Student: The target is a Suppressor of forked domain-containing protein from Hexapoda, possibly just one domain of it: MTEERLHIDWGNDKLYRTQKLVEKNPYDLESWSLLLREAQTKHISEVRALYEHLIGIFPNASRYWRIYIEHEVNMLADEIQKL

The starting antibody Fv, with heavy (HC) and light (LC) chains each numbered sequentially, is: VH: QVQLQESGPGLVKPSETLSLTCTVSGGPLITRINYWGWIRQPPGKGLEWIGSIDYKEITYYNPSLKSRVTISVDTSKNQFSLKMNSMTAADTAVYYCARLLLGISDDENDEKYLMIAYWGQGTLVTVSS VL: QSALTQPPSVSGAPGQRVAISCTGSSANIGAGYDVHWYQQLPRTAPKLLIYGNDKRLSGVPDRFSGSQSGTSASLVITGLQPEDEADYFCQSQEGSITIQVFGTGTKVTVL

Predicted complex (target, then binder):
């Protein structure tokens, strides 16, 4: 990853600290689990970079791919329903 | 919100090259779960996949068209493009750009698949002398 | 590469059930590639309806259902409505997930 650190407005000091933990140790799965539960409550555009980073680290983890894909599909459904 | 906008000429002379561009807005072009594709539909007929490009910029083409098709991406403009050589009247069709999205099958193997998640409005290309 | 075969047309009265077959081969559906379905209303682009064999996109009425068995798939519309009159296409992969194949298309007519 050649990008700067992820900038997500968590609105919660605990979550900013949790993000720091995964930045320091990308294999901290408990911290990832906490971030992912919160990420799923946000609009996909706010968290897409987090999902991309996650699956870049864990390309064989189907669970993480499903979380990302389902969040994108939820946005697609909203687009179609506007008709 | 991701949107797709085709642009290019609506009329092409026989033997010339078709060049179409799709502008993507509302989201990044390059993500691990998006492929970008071109699909065409002759008037009153079915759908034919032309080709796609993935996040690594690797291209995949319909074997029946591969010899005359090139798909490319310009990340600085958030665009991807289609060039098709040696156009004939049989190539007259509505051309769609498309967002292809990875999914994961429910089977125990977690096989991936691609579905066409979003279609552009399409642009009619007529090949006529 | 082979197209997936669909009946050219099916019809039903409002409230009735119609089924659209999508017949493939051992190289596509029979190799385990999932089937996706698109609805194309007149003079519009297709839109995704069913993906992963049987998953309805959120907002698609539950009268639409998909299934797959062997080398074939099926889209069923129950409680047929006038607005369901459209062309329907199935789609899968052949040889690898990067090679897309479409069905021949089915016109649904509401009588």
């Amino acid at each position: 990853m050649t990008e700067e650190r992820l900038h997500i407005d968590w609105g919660n000091d605990k979550l900013y600290r949790t993000q720091k933990l995964v930045e320091k140790n990308p294999y901290d799965l408990e911290s990832w689990s906490l971030l992912l539960r919160e990420a799923q409550t946000k609009h996909i555009s706010e968290v897409r970079a987090l999902y991309e980073h996650l699956i870049g680290i864990f390309p064989n983890a189907s669970r993480y791919w499903r979380i990302y894909i389902e969040h994108e599909v939820n946005m697609l459904a909203d687009e179609i329903q506007k008709l | 919100q991701v949107q797709l906008q085709e642009s290019g000429p609506g009329l092409v002379k026989p033997s010339e090259t078709l060049s179409l561009t799709c502008t993507v807005s509302g989201g990044p072009l390059i993500t691990r779960i998006n492929y970008w594709g071109w699909i065409r539909q002759p008037p009153g007929k079915g759908l034919e996949w032309i080709g796609s490009i993935d996040y690594k910029e690797i291209t995949y083409y319909n074997p029946s068209l591969k010899s005359r098709v090139t798909i490319s991406v310009d990340t600085s403009k958030n665009q991807f493009s289609l060039k098709m050589n040696s156009m004939t009247a049989a190539d007259t069709a509505v051309y769609y750009c498309a967002r292809l999205l990875l999914g994961i099958s429910d089977d125990e193997n977690d096989e991936k698949y691609l579905m066409i998640a979003y279609w552009g409005q399409g642009t009619l290309v007529t090949v006529s002398s | 590469q082979s197209a997936l075969t669909q009946p050219p047309s099916v019809s039903g009265a409002p409230g009735q059930r119609v089924a659209i077959s999508c017949t493939g081969s051992s190289a596509n559906i029979g190799a385990g590639y999932d089937v996706h379905w698109y609805q194309q209303l007149p003079r519009t682009a297709p839109k995704l309806l069913i993906y992963g064999n049987d998953k309805r996109l959120s907002g698609v009425p539950d009268r639409f259902s998909g299934s797959q068995s062997g080398t074939s798939a099926s889209l069923v519309i129950t409680g047929l409505q006038p607005e369901d009159e459209a062309d329907y296409f199935c789609q899968s992969q052949e040889g690898s997930i990067t090679i897309q194949v479409f069905g021949t298309g089915t016109k649904v007519t509401v009588l």

Tutor: All structures and binding effects here are computed estimates that experiments would still have to confirm.

Student: The first step is HC K112->P, in CDR-H3, where the lysine only grazes target W65. What happens?

Tutor: It ranks higher and becomes the current lead. The proline makes no lasting target contact, and HC Q1 loses touch with target M75. The contacts don't explain the gain, though proline may stiffen the loop in a useful shape.

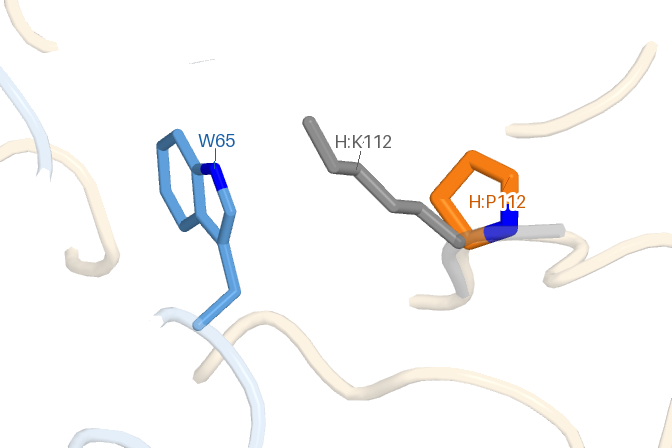
HC K112->P near target W65, with the old side chain gray, the new one orange and target residues blue. Only one of the repeated predictions is pictured each time, with dashes for its possible hydrogen bonds; the description keeps to bonds found in a majority of the models.

Student: Next come HC I33->V, L101->S and D106->E. In CDR-H1, I33 rests against target W65, Y68, I69 and E72. In CDR-H3, L101 touches target E72, and D106 forms a salt bridge with target R66.

Tutor: That is a large predicted loss, with no reliable pose to inspect. Shrinking two hydrophobic side chains may leave gaps, and the longer acid may fit less well, but their effects can't be separated here.

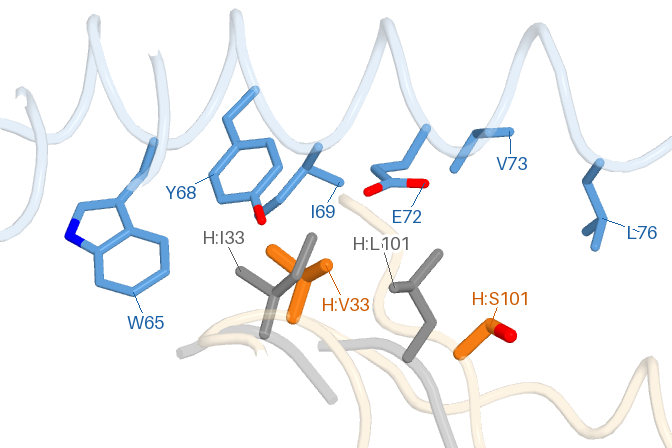
HC I33->V and L101->S with target W65, Y68, I69, E72, V73 and L76.

Student: What about HC T31->V and R32->G with LC S58->T? In CDR-H1, T31 touches target E52, while R32 makes a salt bridge and backbone hydrogen bond with E52 and lies against target I55 and W65. S58, in CDR-L2, skims target A77 and Q81.

Tutor: The modelled interaction gets much weaker, and the antibody's placement becomes uncertain. Glycine removes a well-connected side chain and adds flexibility, making it a plausible suspect, though the other changes could contribute.

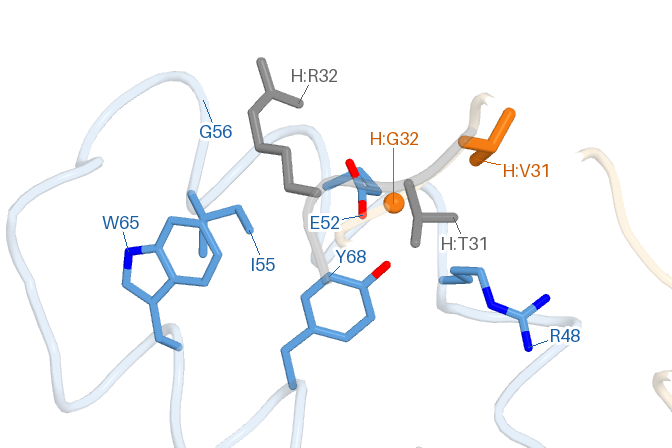
HC R32->G and T31->V, overlaid on the earlier pose, with target R48, E52, I55, G56, W65 and Y68.

Student: And HC D110->G alone? This CDR-H3 aspartate sits against target S62, hydrogen bonds to it, and pairs with the charge of target R66.

Tutor: Computed binding goes down. Glycine only brushes R66, so the loss probably reflects the missing polar contacts.

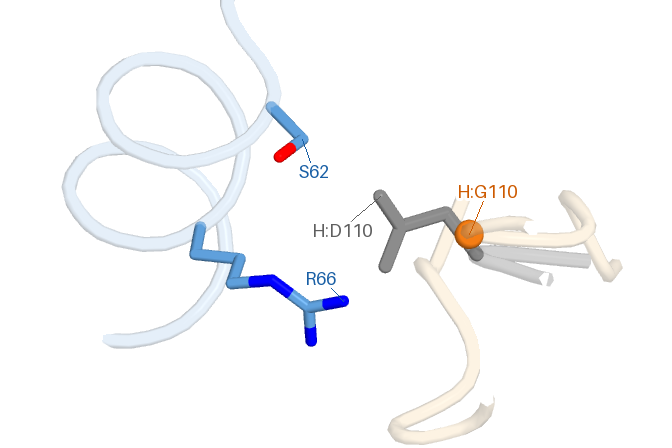
HC D110->G with target S62 and R66.

Student: Now take HC P28->S, I33->V and D110->Y. P28, in CDR-H1, leans on target R48, I33 covers the patch around target W65, and D110 holds target S62 and R66.

Tutor: This ranks far lower. Serine leaves R48, valine keeps W65 and Y68 but misses I69 and E72, and tyrosine touches S62 without the salt bridge. HC I104 also loses target I69, and LC L57 loses target A77. The damage may be cumulative.

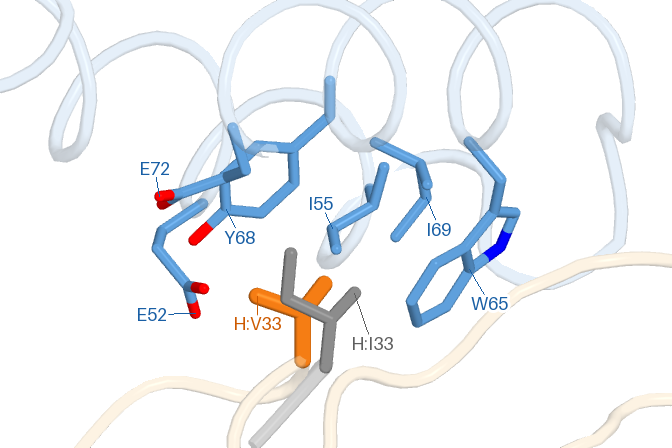
HC I33->V with target E52, I55, W65, Y68, I69 and E72.

Student: How does HC R32->Q fare, given the arginine's salt bridge to target E52 and its contact with I55 and W65?

Tutor: The ranking holds about level, so the current lead stays. Glutamine keeps the packing and the backbone hydrogen bond, and replaces the salt bridge with a hydrogen bond to E52. A long polar side chain seems sufficient, even without charge.

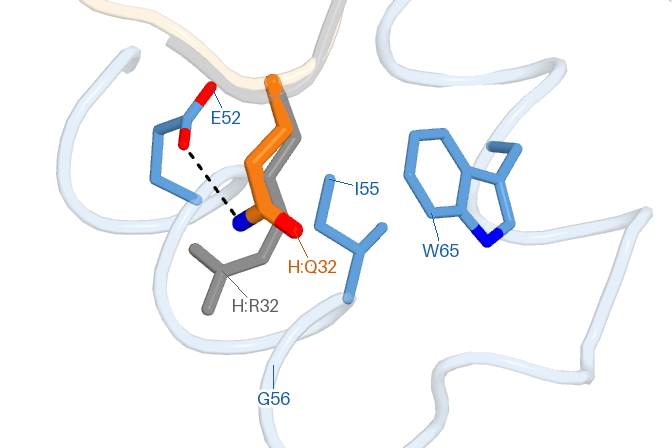
HC R32->Q with target E52, I55, G56 and W65.

Student: What of LC Y51->F, a framework position resting on target V73?

Tutor: Computed binding is essentially unchanged, and the change isn't kept. Phenylalanine meets V73 too, suggesting that the hydroxyl adds little in this pose.

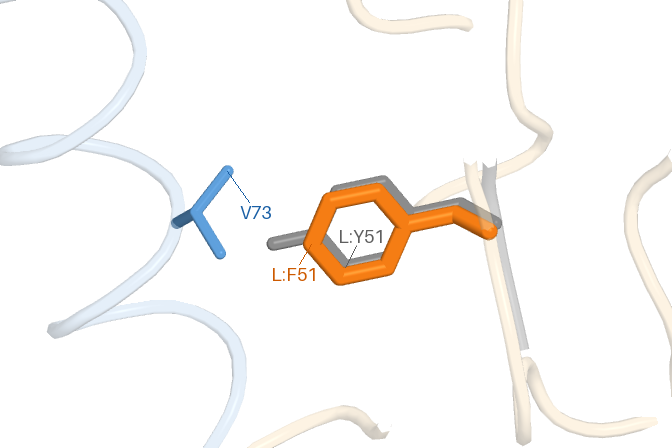
LC Y51->F with target V73.

Student: Suppose the change is HC I33->W, where isoleucine contacts target W65, Y68, I69 and E72.

Tutor: The antibody is much less likely to bind, by the model, and no dependable pose emerges. Tryptophan is probably too bulky for this spot. Both designs with valine also fared badly, which fits a narrow size preference, although they carried other changes.

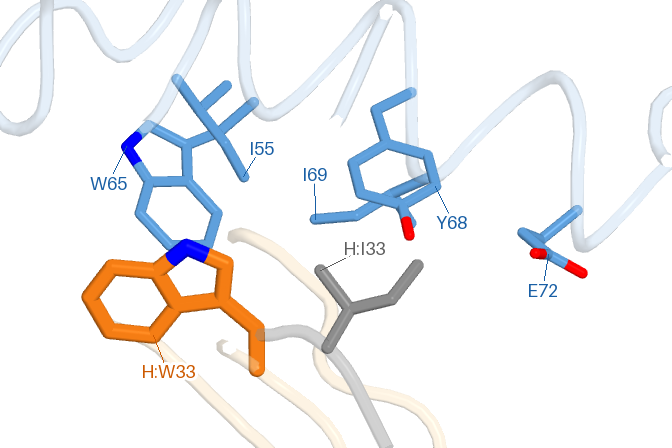
HC I33->W, overlaid on the earlier pose, with target I55, W65, Y68, I69 and E72.

Student: Then there is HC Y118->T in CDR-H3. The tyrosine lies against target L76 and E79 and hydrogen bonds to E79.

Tutor: It brings a predicted gain and joins P112 in the current lead. Threonine makes only faint contact with L76, so the contacts offer no explanation. Perhaps a smaller residue lets the loop settle better.

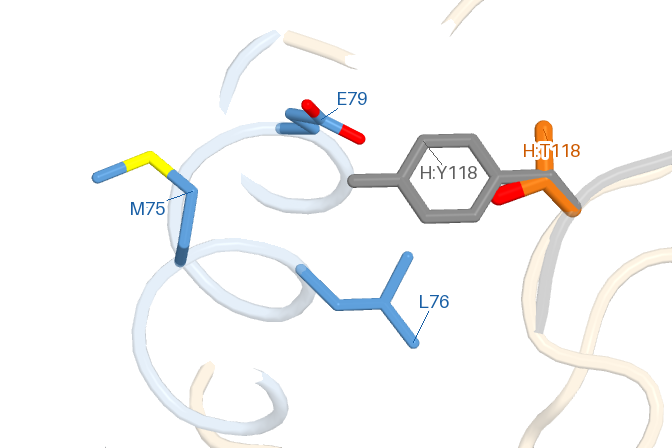
HC Y118->T with target M75, L76 and E79.

Student: How about HC P28->Q, I104->E and D110->E? P28 touches target R48, and D110 engages target S62 and R66. I104, in CDR-H3, nestles against target S62, W65, R66 and I69, with a backbone hydrogen bond to R66.

Tutor: The combination ranks lower. Glutamine loses R48, HC E104 has just a hydrogen bond to S62, and HC E110 scarcely reaches that serine. The CDR-H1 contacts also rearrange around target E52. Putting a charge on a largely hydrophobic patch may be costly, but this step doesn't isolate that.

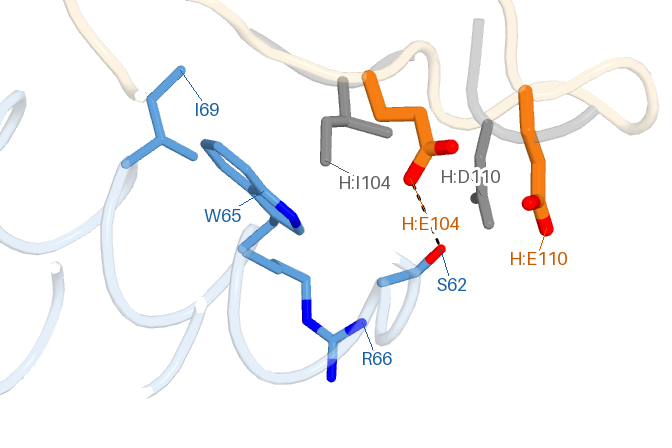
HC I104->E and D110->E with target S62, W65, R66 and I69.

Student: HC R32->Q returns, now alongside T118. Here the arginine has its earlier contacts and also hydrogen bonds to the backbone of target E52.

Tutor: Again there is no appreciable difference, and arginine stays. Glutamine preserves the hydrogen bonds and packing, further suggesting that the salt bridge is replaceable.

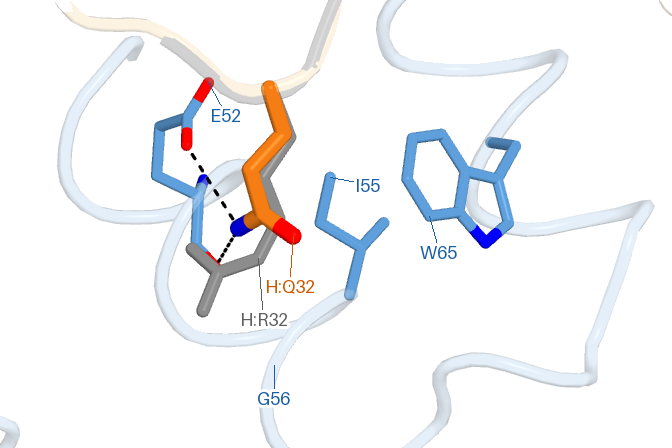
HC R32->Q alongside target E52, I55, G56 and W65.

Student: What does HC L101->A do? The leucine contacts target E72.

Tutor: Computed binding drops sharply, leaving no trustworthy pose. That modest contact hardly accounts for it, so leucine may also support the shape of CDR-H3. This would fit the earlier loss in the design with serine here.

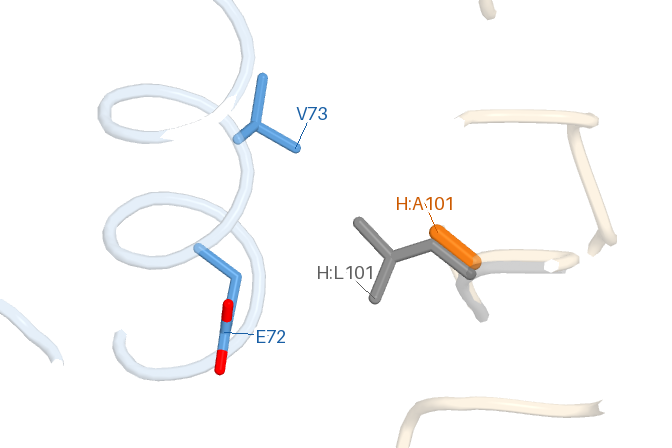
HC L101->A with target E72 and V73.

Student: And HC T31->H? In the current lead, threonine lightly brushes target R48, E52 and Y68.

Tutor: The modelled interaction gets weaker. Histidine does press against R48 and E52, and HC Q1 regains target M75. However, HC P28 loses R48, and HC R32 loses its packing on E52 and a hydrogen bond to that residue's backbone. The ring seems to displace its neighbours.

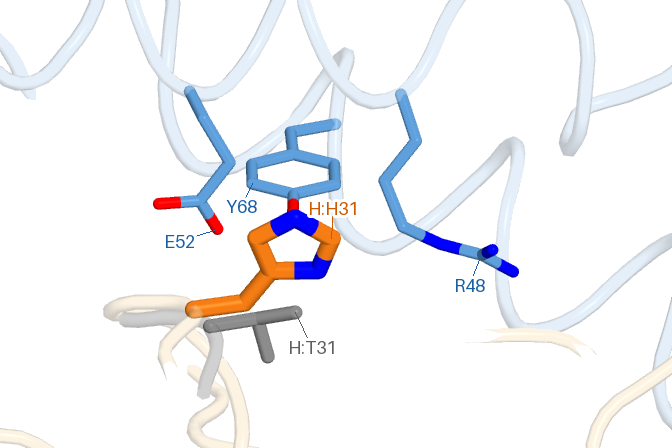
HC T31->H with target R48, E52 and Y68.

Student: Next are HC L102->K and D110->G with LC K55->Y. L102, in CDR-H3, rests on target W65, and D110 holds target S62 and R66. K55, in CDR-L2, has no stable target contact.

Tutor: This ranks higher, and all three changes enter the current lead. The pose shifts. Lysine still lies on W65, glycine has no lasting contact, and tyrosine stacks against R66 and hydrogen bonds to it. HC R32 trades W65 for target G56, and HC I33 gains a backbone hydrogen bond to target E52.

Since D110->G alone was a predicted loss, the tyrosine may compensate by engaging R66 from the LC, but no single change can be credited.

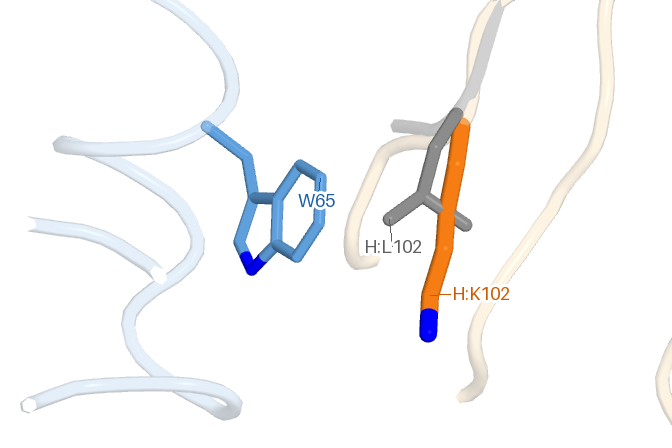
HC L102->K with target W65, the old binder overlaid on the new pose.

Student: What about LC S58->N? The serine now touches target N74 and makes a backbone hydrogen bond with it.

Tutor: It ranks about the same, so serine remains. Asparagine keeps the contact but not the hydrogen bond, which suggests that bond is not decisive.

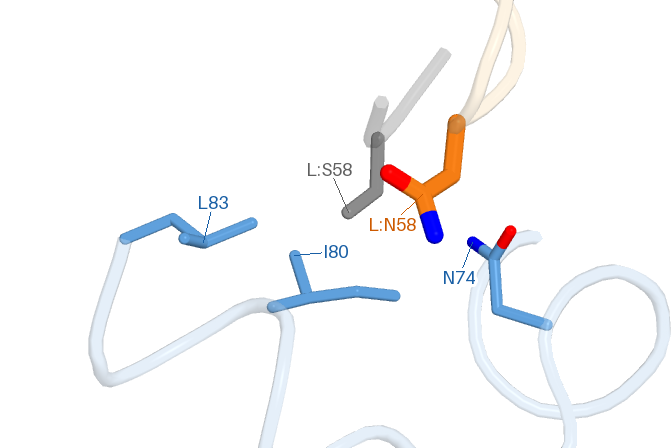
LC S58->N with target N74, I80 and L83.

Student: And HC A117->Y, in CDR-H3, where alanine just grazes target V73?

Tutor: The prediction hardly moves, and the change is left out. Tyrosine makes fuller contact with V73, so there appears to be room for a ring but little reward for one.

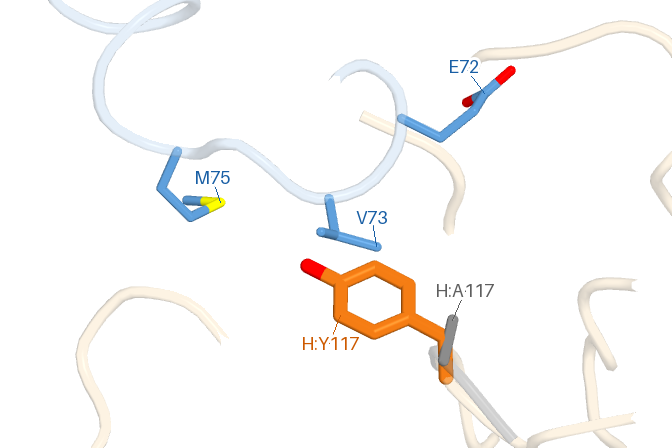
HC A117->Y with target E72, V73 and M75.

Student: Which design comes out best overall?

Tutor: The one carrying HC L102->K, D110->G, K112->P and Y118->T with LC K55->Y. It ranks far higher than the start, and its interface is predicted with confidence: VH: QVQLQESGPGLVKPSETLSLTCTVSGGPLITRINYWGWIRQPPGKGLEWIGSIDYKEITYYNPSLKSRVTISVDTSKNQFSLKMNSMTAADTAVYYCARLLKGISDDENGEPYLMIATWGQGTLVTVSS VL: QSALTQPPSVSGAPGQRVAISCTGSSANIGAGYDVHWYQQLPRTAPKLLIYGNDYRLSGVPDRFSGSQSGTSASLVITGLQPEDEADYFCQSQEGSITIQVFGTGTKVTVL

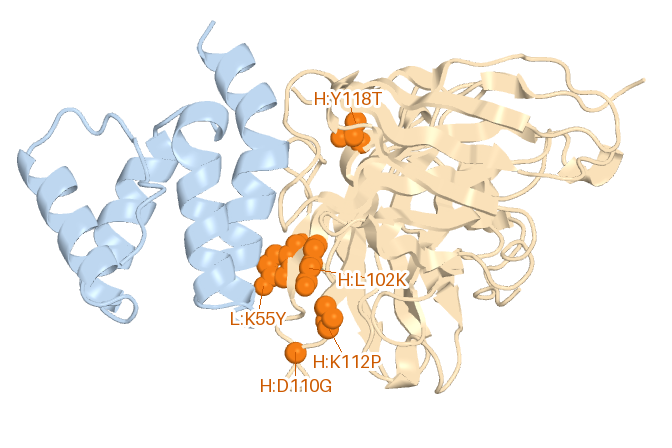
The whole final complex, with the target pale blue, the binder pale orange and side chains that differ from the start as orange spheres.

Student: So what does this target want from a binder?

Tutor: The predictions favor well-fitted hydrophobic cover over target W65, Y68 and I69. Isoleucines at HC 33 and 104 provide it, with HC K102 on W65 and HC Y113, HC M115 and LC Y51 on I69. Leucine is favored at HC 101, possibly for loop support.

Around that patch, they favor polar partners: a long side chain at HC 32 for target E52, and HC D106 with LC Y55 for target R66. HC R99 also pairs with target E72, though it is never varied. Proline at HC 112 and threonine at HC 118 help despite scant contact.

They argue against tryptophan at HC 33, histidine at HC 31, alanine at HC 101, and removing HC D110 on its own. Glycine at HC 32 and an acid at HC 104 are suspect too, though seen only in combinations.